# Reading a minibinder interface on an Ambispora protein

The binder covers a mixed surface of strands, loops and short helical stretches, where aromatic rings and prolines lie among charged side chains. This surface belongs to 11849_t:CDS:1, a protein from Ambispora, and the sequence shown may be just one of its domains. The binder is a helical miniprotein of 70 residues.

Target sequence: MVIAMPMPTPEPKKKKKPASHSGDGTFFDPGLGACGTTANDNSMIVALAAPDFDPSTPNGNPNKNSLCGKRVRIFRNEKSVDAIVQDRCPPCKSGDIDMSPAVFKHIANPSEGRILVSWQYI

Starting binder: MLTEEEAREIRVNNIRFLLRAFGETLPTAEEAVEALLRFARENAEEAARKGYEFTREEIRRVYDAVRAAQ

Here is the predicted structure of the unmutated complex.
């Protein structure tokens, strides 16, 4: 018997799910990142704060950090955006998230510079 | 240890990046100057960390060079 899989209904936006992390959102000029990948303005990537990234870095090799490639959802007011962890932000404080321009532009105008965000792993 | 030339190239690349990130056409060099100086002033901690501290002359020169190349 062949059972046709129903089309999944669209999931509601997760902006109401309690956020696990919060801090300042900023943007940066991507390039070769701590995870060993190269990105640019249009890549949907983030850099996590060093205190949030470094505990998962084995033997001082950031390319092997288990957070590399993890997905995050970032919330600001009524907006959200998804991105991939690919970099490390050395001057950031725990909870801060540094975004590629493409990610930042989904939830803010670049002229705002530094915004308050919440975010979670997904 | 950065040379003067390397430091200047970093500032030039940062101006190019910010002009690109703003994503809108700034019709004149003066508008670009005001936008980037305002950004650095309103975001002073970020500007200091990321090297976004420019003179008006530096912004104008990079803007004009970018426009001349288009």
């Amino acid at each position: 018997m062949v059972i046709a899989m129903p089309m999944p209904t669209p999931e509601p936006k997760k902006k109401k799910k309690p956020a696990s992390h919060s801090g300042d959102g900023t943007f940066f000029d991507p390039g070769l990142g701590a995870c060993g990948t190269t990105a640019n303005d249009n890549s949907m990537i983030v850099a996590l704060a060093a205190p949030d990234f470094d505990p998962s870095t084995p033997n001082g090799n950031p390319n092997k950090n288990s957070l590399c490639g993890k997905r995050v959802r970032i919330f600001r007011n009524e907006k959200s955006v998804d991105a991939i962890v690919q970099d490390r932000c050395p001057p950031c404080k725990s909870g801060d998230i540094d975004m590629s321009p493409a990610v930042f532009k989904h939830i803010a105008n670049p002229s705002e510079g530094r915004i308050l965000v919440s975010w979670q792993y997904i | 240890m950065l040379t003067e030339e390397e430091a200047r190239e970093i500032r030039v690349n940062n101006i190019r990046f910010l002009l690109r990130a703003f994503g809108e056409t700034l019709p004149t060099a003066e508008e670009a100057v005001e936008a980037l100086l305002r950004f650095a002033r309103e975001n002073a901690e970020e500007a200091a960390r990321k090297g976004y501290e420019f003179t008006r002359e530096e912004i104008r020169r990079v803007y004009d060079a970018v426009r001349a190349a288009q």

All structures and changes in binding described here come from computation, and none is a laboratory measurement. Each round makes one substitution in the reference, the best design up to that point, and is judged against it.

## The first helix

Round 1. The binder's Phe17 rests against the target's Phe27, Phe28, Asp29, Asp41 and Pro101. What happens on changing phenylalanine 17 to tryptophan?

Prediction: A large predicted loss, and the reference stands. The binder can no longer be placed on the target with confidence. The site probably fits a single ring closely, with little room for the fused rings of tryptophan.

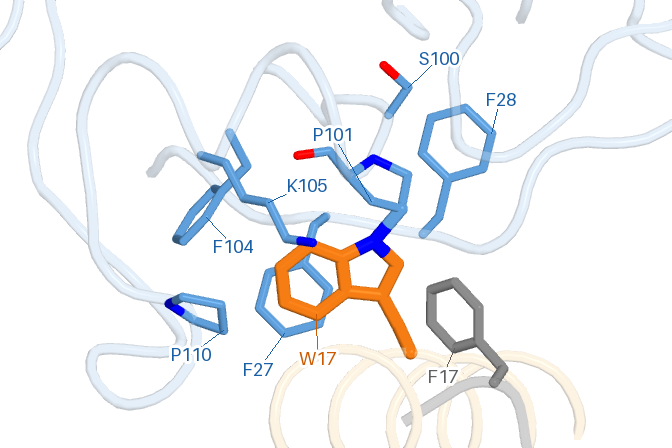
Phenylalanine 17 to tryptophan near the target's Phe27, Phe28 and Pro101, with the old side chain gray, the new one orange and target residues blue. Here and below, any dashes link polar atoms that lie close in one sampled model; the text counts only contacts that most of the models share.

Round 2. The binder's Asn13 makes no lasting contact with the target. What follows from changing asparagine 13 to arginine?

Prediction: The substitution is predicted to be advantageous, and Arg13 enters the reference. Arginine makes no lasting contact either, so the contacts leave the gain unexplained. One possibility is that arginine, which suits a helix better than asparagine does, steadies the binder.

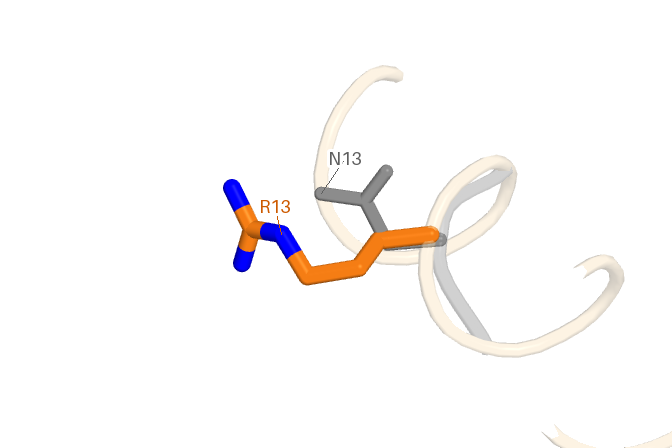
Asparagine 13 to arginine, with no target residue near enough to be drawn.

Round 3. The binder's Arg20 forms salt bridges with the target's Asp29 and Asp41. How does the design respond to changing arginine 20 to asparagine?

Prediction: This is predicted to be severely damaging, so Arg20 stays. Asparagine hydrogen bonds to the target's Asp41, but the salt bridges are gone. A short, neutral amide seems a poor replacement for a long, positive side chain that can span both acids.

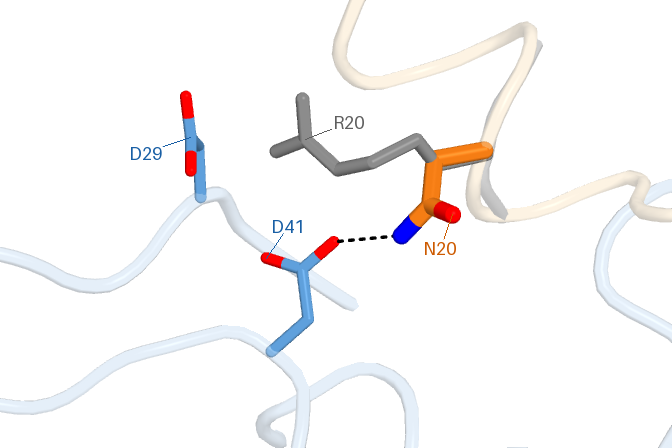
Arginine 20 to asparagine beside the target's Asp29 and Asp41.

Round 4. The binder's Phe17 sits among the target's Phe27, Phe28, Asp29, Asp41 and Pro101. What is the effect of changing phenylalanine 17 to tyrosine?

Prediction: The predicted loss is large, and Phe17 is kept. No reliable binding arrangement emerges. Tyrosine adds only a hydroxyl, which may crowd the site or be buried without a partner. Together with the tryptophan result, this suggests a pocket with no space to spare.

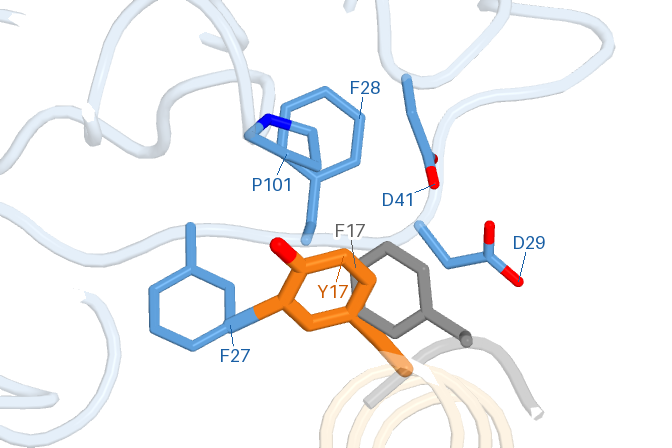
Phenylalanine 17 to tyrosine among the target's Phe27, Phe28, Asp29, Asp41 and Pro101.

## The third helix and the adjoining loop

Round 5. The binder's Glu46 touches the target's Thr26 and forms a salt bridge with Arg114, while lying near the like charge of the target's Asp98. What comes of changing glutamate 46 to leucine?

Prediction: A predicted gain, which brings Leu46 into the reference. Leucine lies against the target's Thr26 and Gly113, while the binder's Phe17 loses touch with Asp41. Nonpolar packing and relief from the repulsion with Asp98 probably outweigh the lost salt bridge.

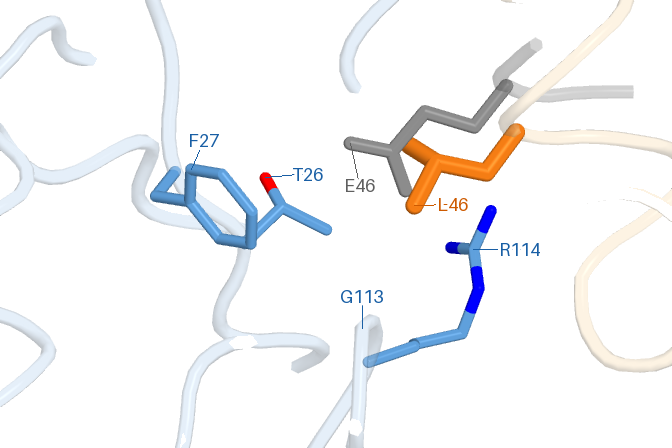
Glutamate 46 to leucine near the target's Thr26, Gly113 and Arg114.

Round 6. The binder's Arg49 leans on the target's Pro91, close to the positive charge of the target's Arg114. What results from changing arginine 49 to glutamate?

Prediction: The reversal of charge is predicted to be tolerated, with no clear benefit, so the reference keeps Arg49. Glutamate forms a salt bridge with Arg114 but gives up the contact with Pro91. The two effects may roughly cancel.

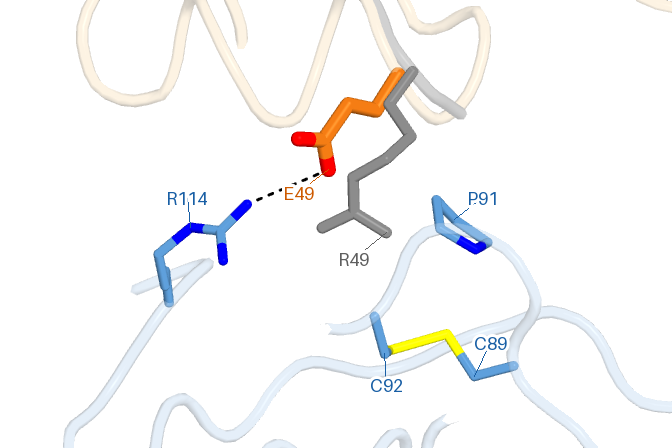
Arginine 49 to glutamate near the target's Pro91 and Arg114.

Round 7. The binder's Tyr52, in a loop, only grazes the target's Phe27. What happens on changing tyrosine 52 to isoleucine?

Prediction: A large predicted loss leaves the reference as it is. Isoleucine makes no lasting target contact, and the binder's Lys50 loses its hydrogen bond to the backbone of Phe27. The aromatic ring may help position this part of the binder, a role its light contact would not reveal.

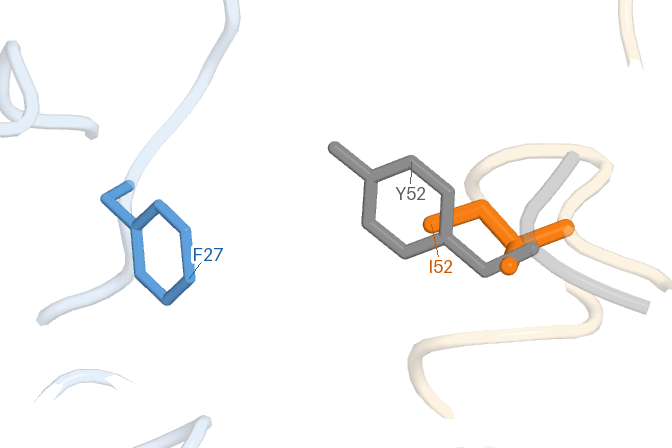
Tyrosine 52 to isoleucine beside the target's Phe27.

## The first and second helices

Round 8. The binder's Leu18, in the first helix, presses against the target's Phe27. How does the design fare on changing leucine 18 to isoleucine?

Prediction: The substitution is predicted to be highly damaging and is dropped. Isoleucine still touches Phe27, and the binder's Arg20 adds packing against the target's Asp41, so the contacts do not account for the loss. Isoleucine branches closer to the backbone, which may disturb the helix or its fit against the ring.

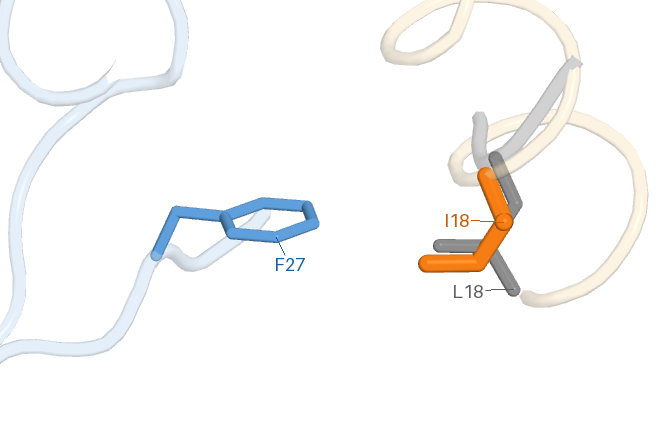
Leucine 18 to isoleucine beside the target's Phe27.

Round 9. The binder's Phe22 lies across the target's Pro110 and Ser111. What follows from changing phenylalanine 22 to methionine?

Prediction: A predicted loss, though milder than the previous one, and Phe22 remains. Methionine reaches Ser111 but not Pro110. Flat aromatic rings stack well against proline, and a flexible chain probably covers this patch less fully.

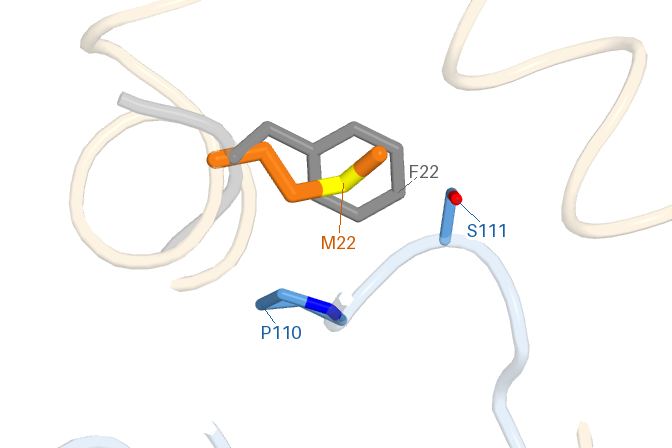
Phenylalanine 22 to methionine near the target's Pro110 and Ser111.

Round 10. The binder's Arg20 pairs with the target's Asp29 and Asp41. What is the effect of changing arginine 20 to alanine?

Prediction: The result is a large predicted loss, and the reference is unchanged. The binder's placement becomes uncertain. Alanine offers the acids neither charge nor hydrogen bonds from its side chain. As with asparagine, the likely cause is the missing salt bridges.

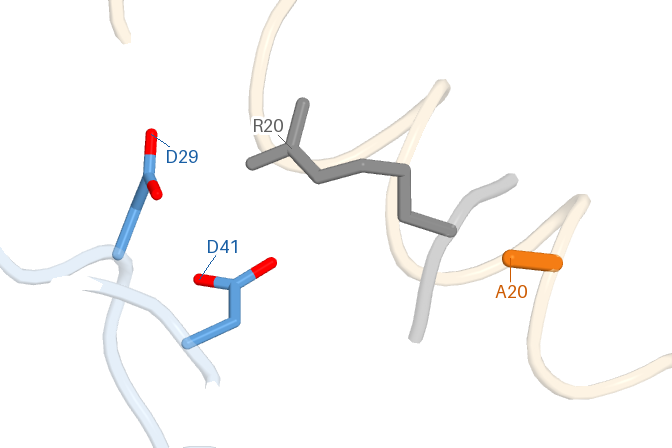
Arginine 20 to alanine beside the target's Asp29 and Asp41.

Round 11. From the second helix, the binder's Phe39 meets the target's Phe27, Ser111 and Gly113. What comes of changing phenylalanine 39 to isoleucine?

Prediction: This is predicted to be damaging, so Phe39 is retained. Isoleucine keeps no steady hold on the target, presumably because it is too short. A new hydrogen bond from the binder's Asn43 to the target's Arg114 does not appear to compensate.

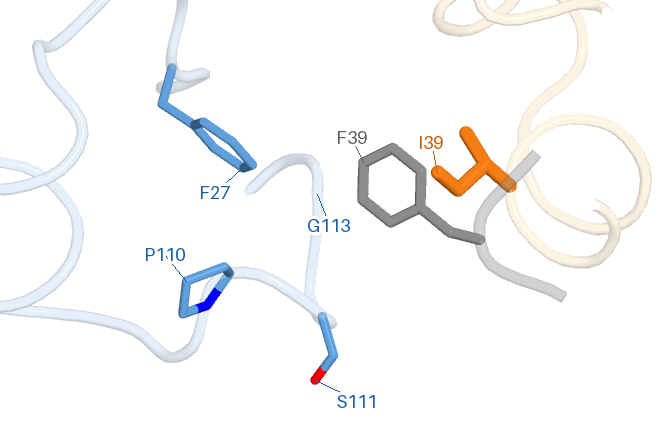
Phenylalanine 39 to isoleucine near the target's Phe27, Ser111 and Gly113.

## In and around the third helix

Round 12. The binder's Tyr52 brushes the target's Phe27. What results from changing tyrosine 52 to leucine?

Prediction: Another large predicted loss, and the substitution is set aside. The complex has no dependable modelled arrangement. Since leucine and isoleucine fare alike despite their different branching, nonpolar character alone seems insufficient here.

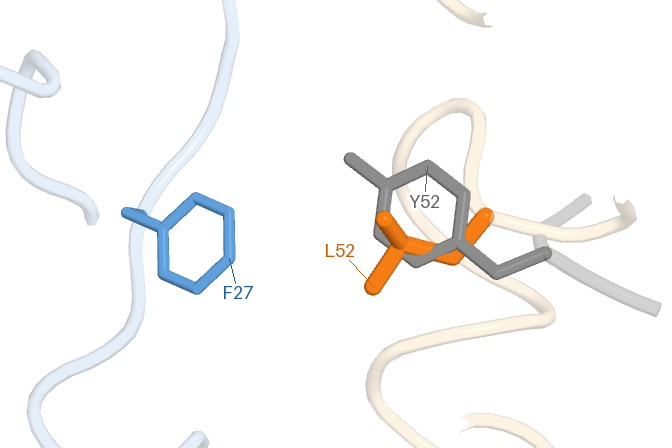
Tyrosine 52 to leucine beside the target's Phe27.

Round 13. In the reference, the binder's Glu45 forms a salt bridge with the target's Arg114. What happens on changing glutamate 45 to leucine?

Prediction: The change is predicted to be severely damaging, and Glu45 stays. Leucine makes no lasting target contact. The same substitution at position 46 finds a surface to lie against, whereas here it probably removes a useful partner for Arg114 and offers nothing in return.

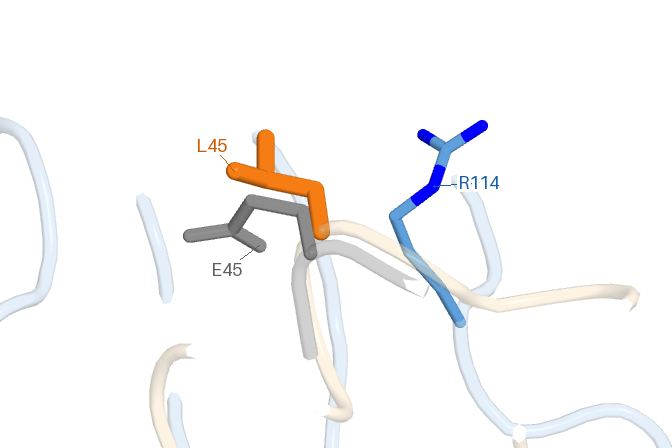
Glutamate 45 to leucine beside the target's Arg114.

Round 14. The binder's Tyr52 has only a glancing contact with the target's Phe27. How does the design respond to changing tyrosine 52 to tryptophan?

Prediction: A predicted gain, and Trp52 joins the reference. Tryptophan settles against Phe27, and the binder's Phe17 regains its contact with the target's Asp41. The broad ring system probably reaches a surface that tyrosine only skims and that the smaller aliphatic side chains cannot cover.

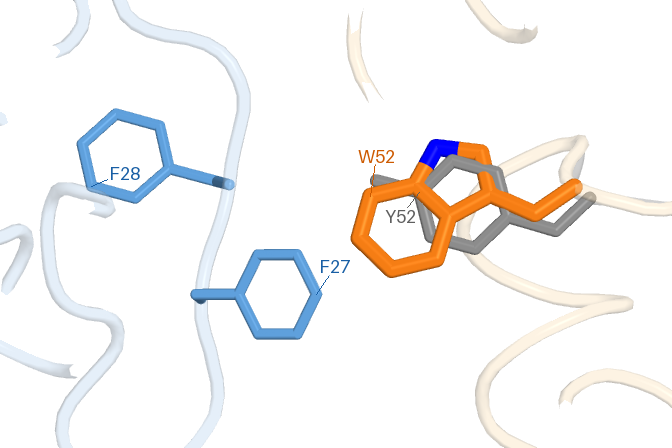
Tyrosine 52 to tryptophan near the target's Phe27 and Phe28.

Round 15. The binder's Glu42, in the second helix, has no steady partner on the target. What follows from changing glutamate 42 to aspartate?

Prediction: The shorter acid is predicted to be tolerated, but brings no clear change and is not adopted. It also stays out of steady contact. With the charge preserved and no partner to lose, the interface probably has little reason to shift.

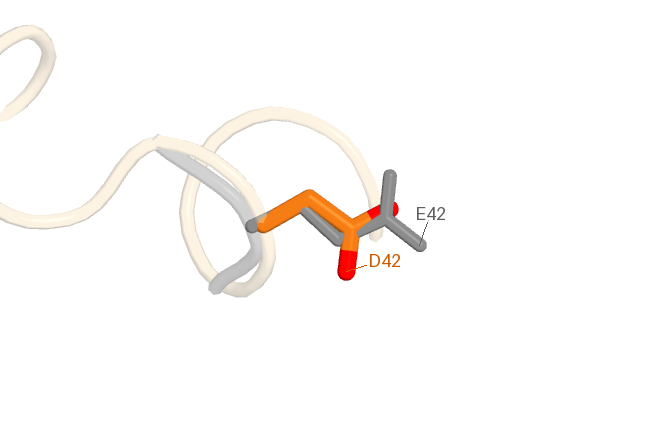
Glutamate 42 to aspartate, with no target residue close enough to show.

Round 16. With Trp52 now present, the binder's Arg49 still touches the target's Pro91 and lies near Arg114. What is the effect of changing arginine 49 to glutamate in this setting?

Prediction: Predicted binding is essentially unchanged, and Arg49 is kept. Glu49 forms a salt bridge with the target's Arg114, while the binder's Glu45 loses its own. The new acid appears to take over an existing role, which would explain why this loss of the Glu45 bridge costs so little.

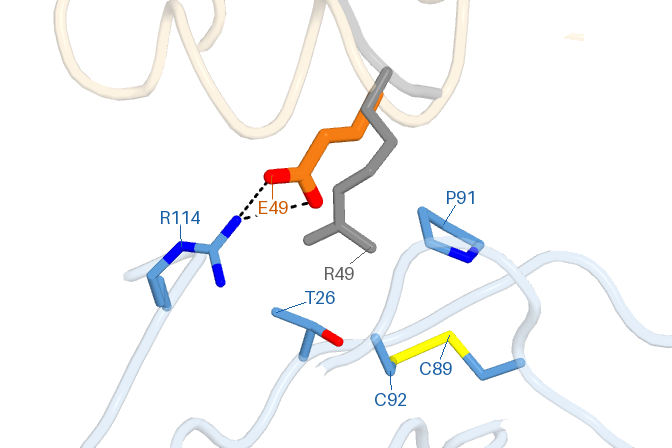
Arginine 49 to glutamate near the target's Thr26, Pro91 and Arg114.

Round 17. The binder's Lys50 hydrogen bonds to the backbone of the target's Phe27 and forms a salt bridge with Asp98. What comes of changing lysine 50 to proline?

Prediction: The predicted loss is large, so Lys50 remains. The binder cannot be confidently positioned. Proline lacks the amino group behind those interactions and can also distort a helix, and either effect could be responsible.

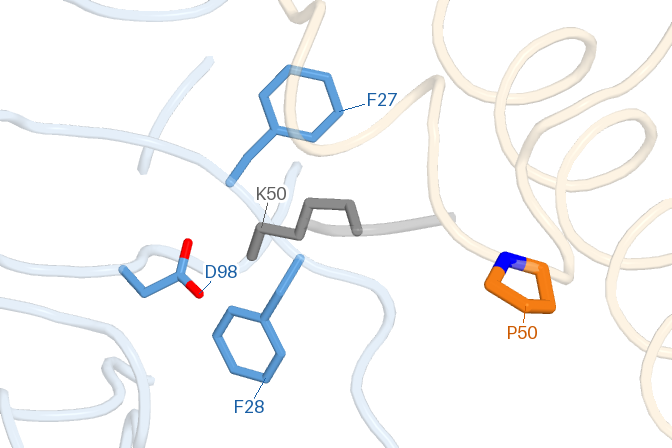
Lysine 50 to proline, laid onto the earlier design's pose, near the target's Phe27, Phe28 and Asp98.

## The whole interface

The best design carries three substitutions: asparagine 13 to arginine, glutamate 46 to leucine and tyrosine 52 to tryptophan. Together they give a large predicted gain over the start, and the interface is modelled with confidence.

Final binder: MLTEEEAREIRVRNIRFLLRAFGETLPTAEEAVEALLRFARENAELAARKGWEFTREEIRRVYDAVRAAQ

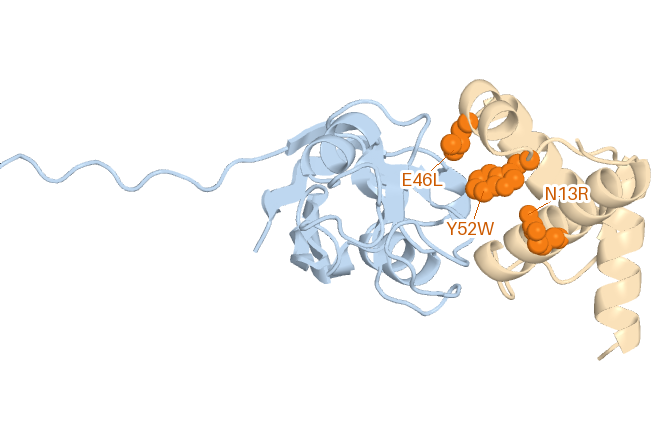
The final complex, with the target pale blue, the binder pale orange and the side chains that differ from the start as orange spheres.

The predictions favor a binder that surrounds the target's Phe27 with well-fitted nonpolar side chains: phenylalanine at binder positions 17 and 39, leucine at 18 and tryptophan at 52. Beside this core, they favor Phe22 over the target's Pro110 and Ser111, and Leu46 against its Thr26 and Gly113.

They also favor matched charges, with the binder's Arg20 facing Asp29 and Asp41, its Lys50 facing Asp98, and an acid such as Glu45 facing Arg114. Arginine is preferred to asparagine at binder position 13 despite making no steady contact, while positions 42 and 49 accept the alternatives tried.

The changes to avoid, by these predictions, are a larger ring at binder position 17, isoleucine at 18, aliphatic side chains at 22, 39 or 52, short neutral residues at 20, leucine at 45 and proline at 50.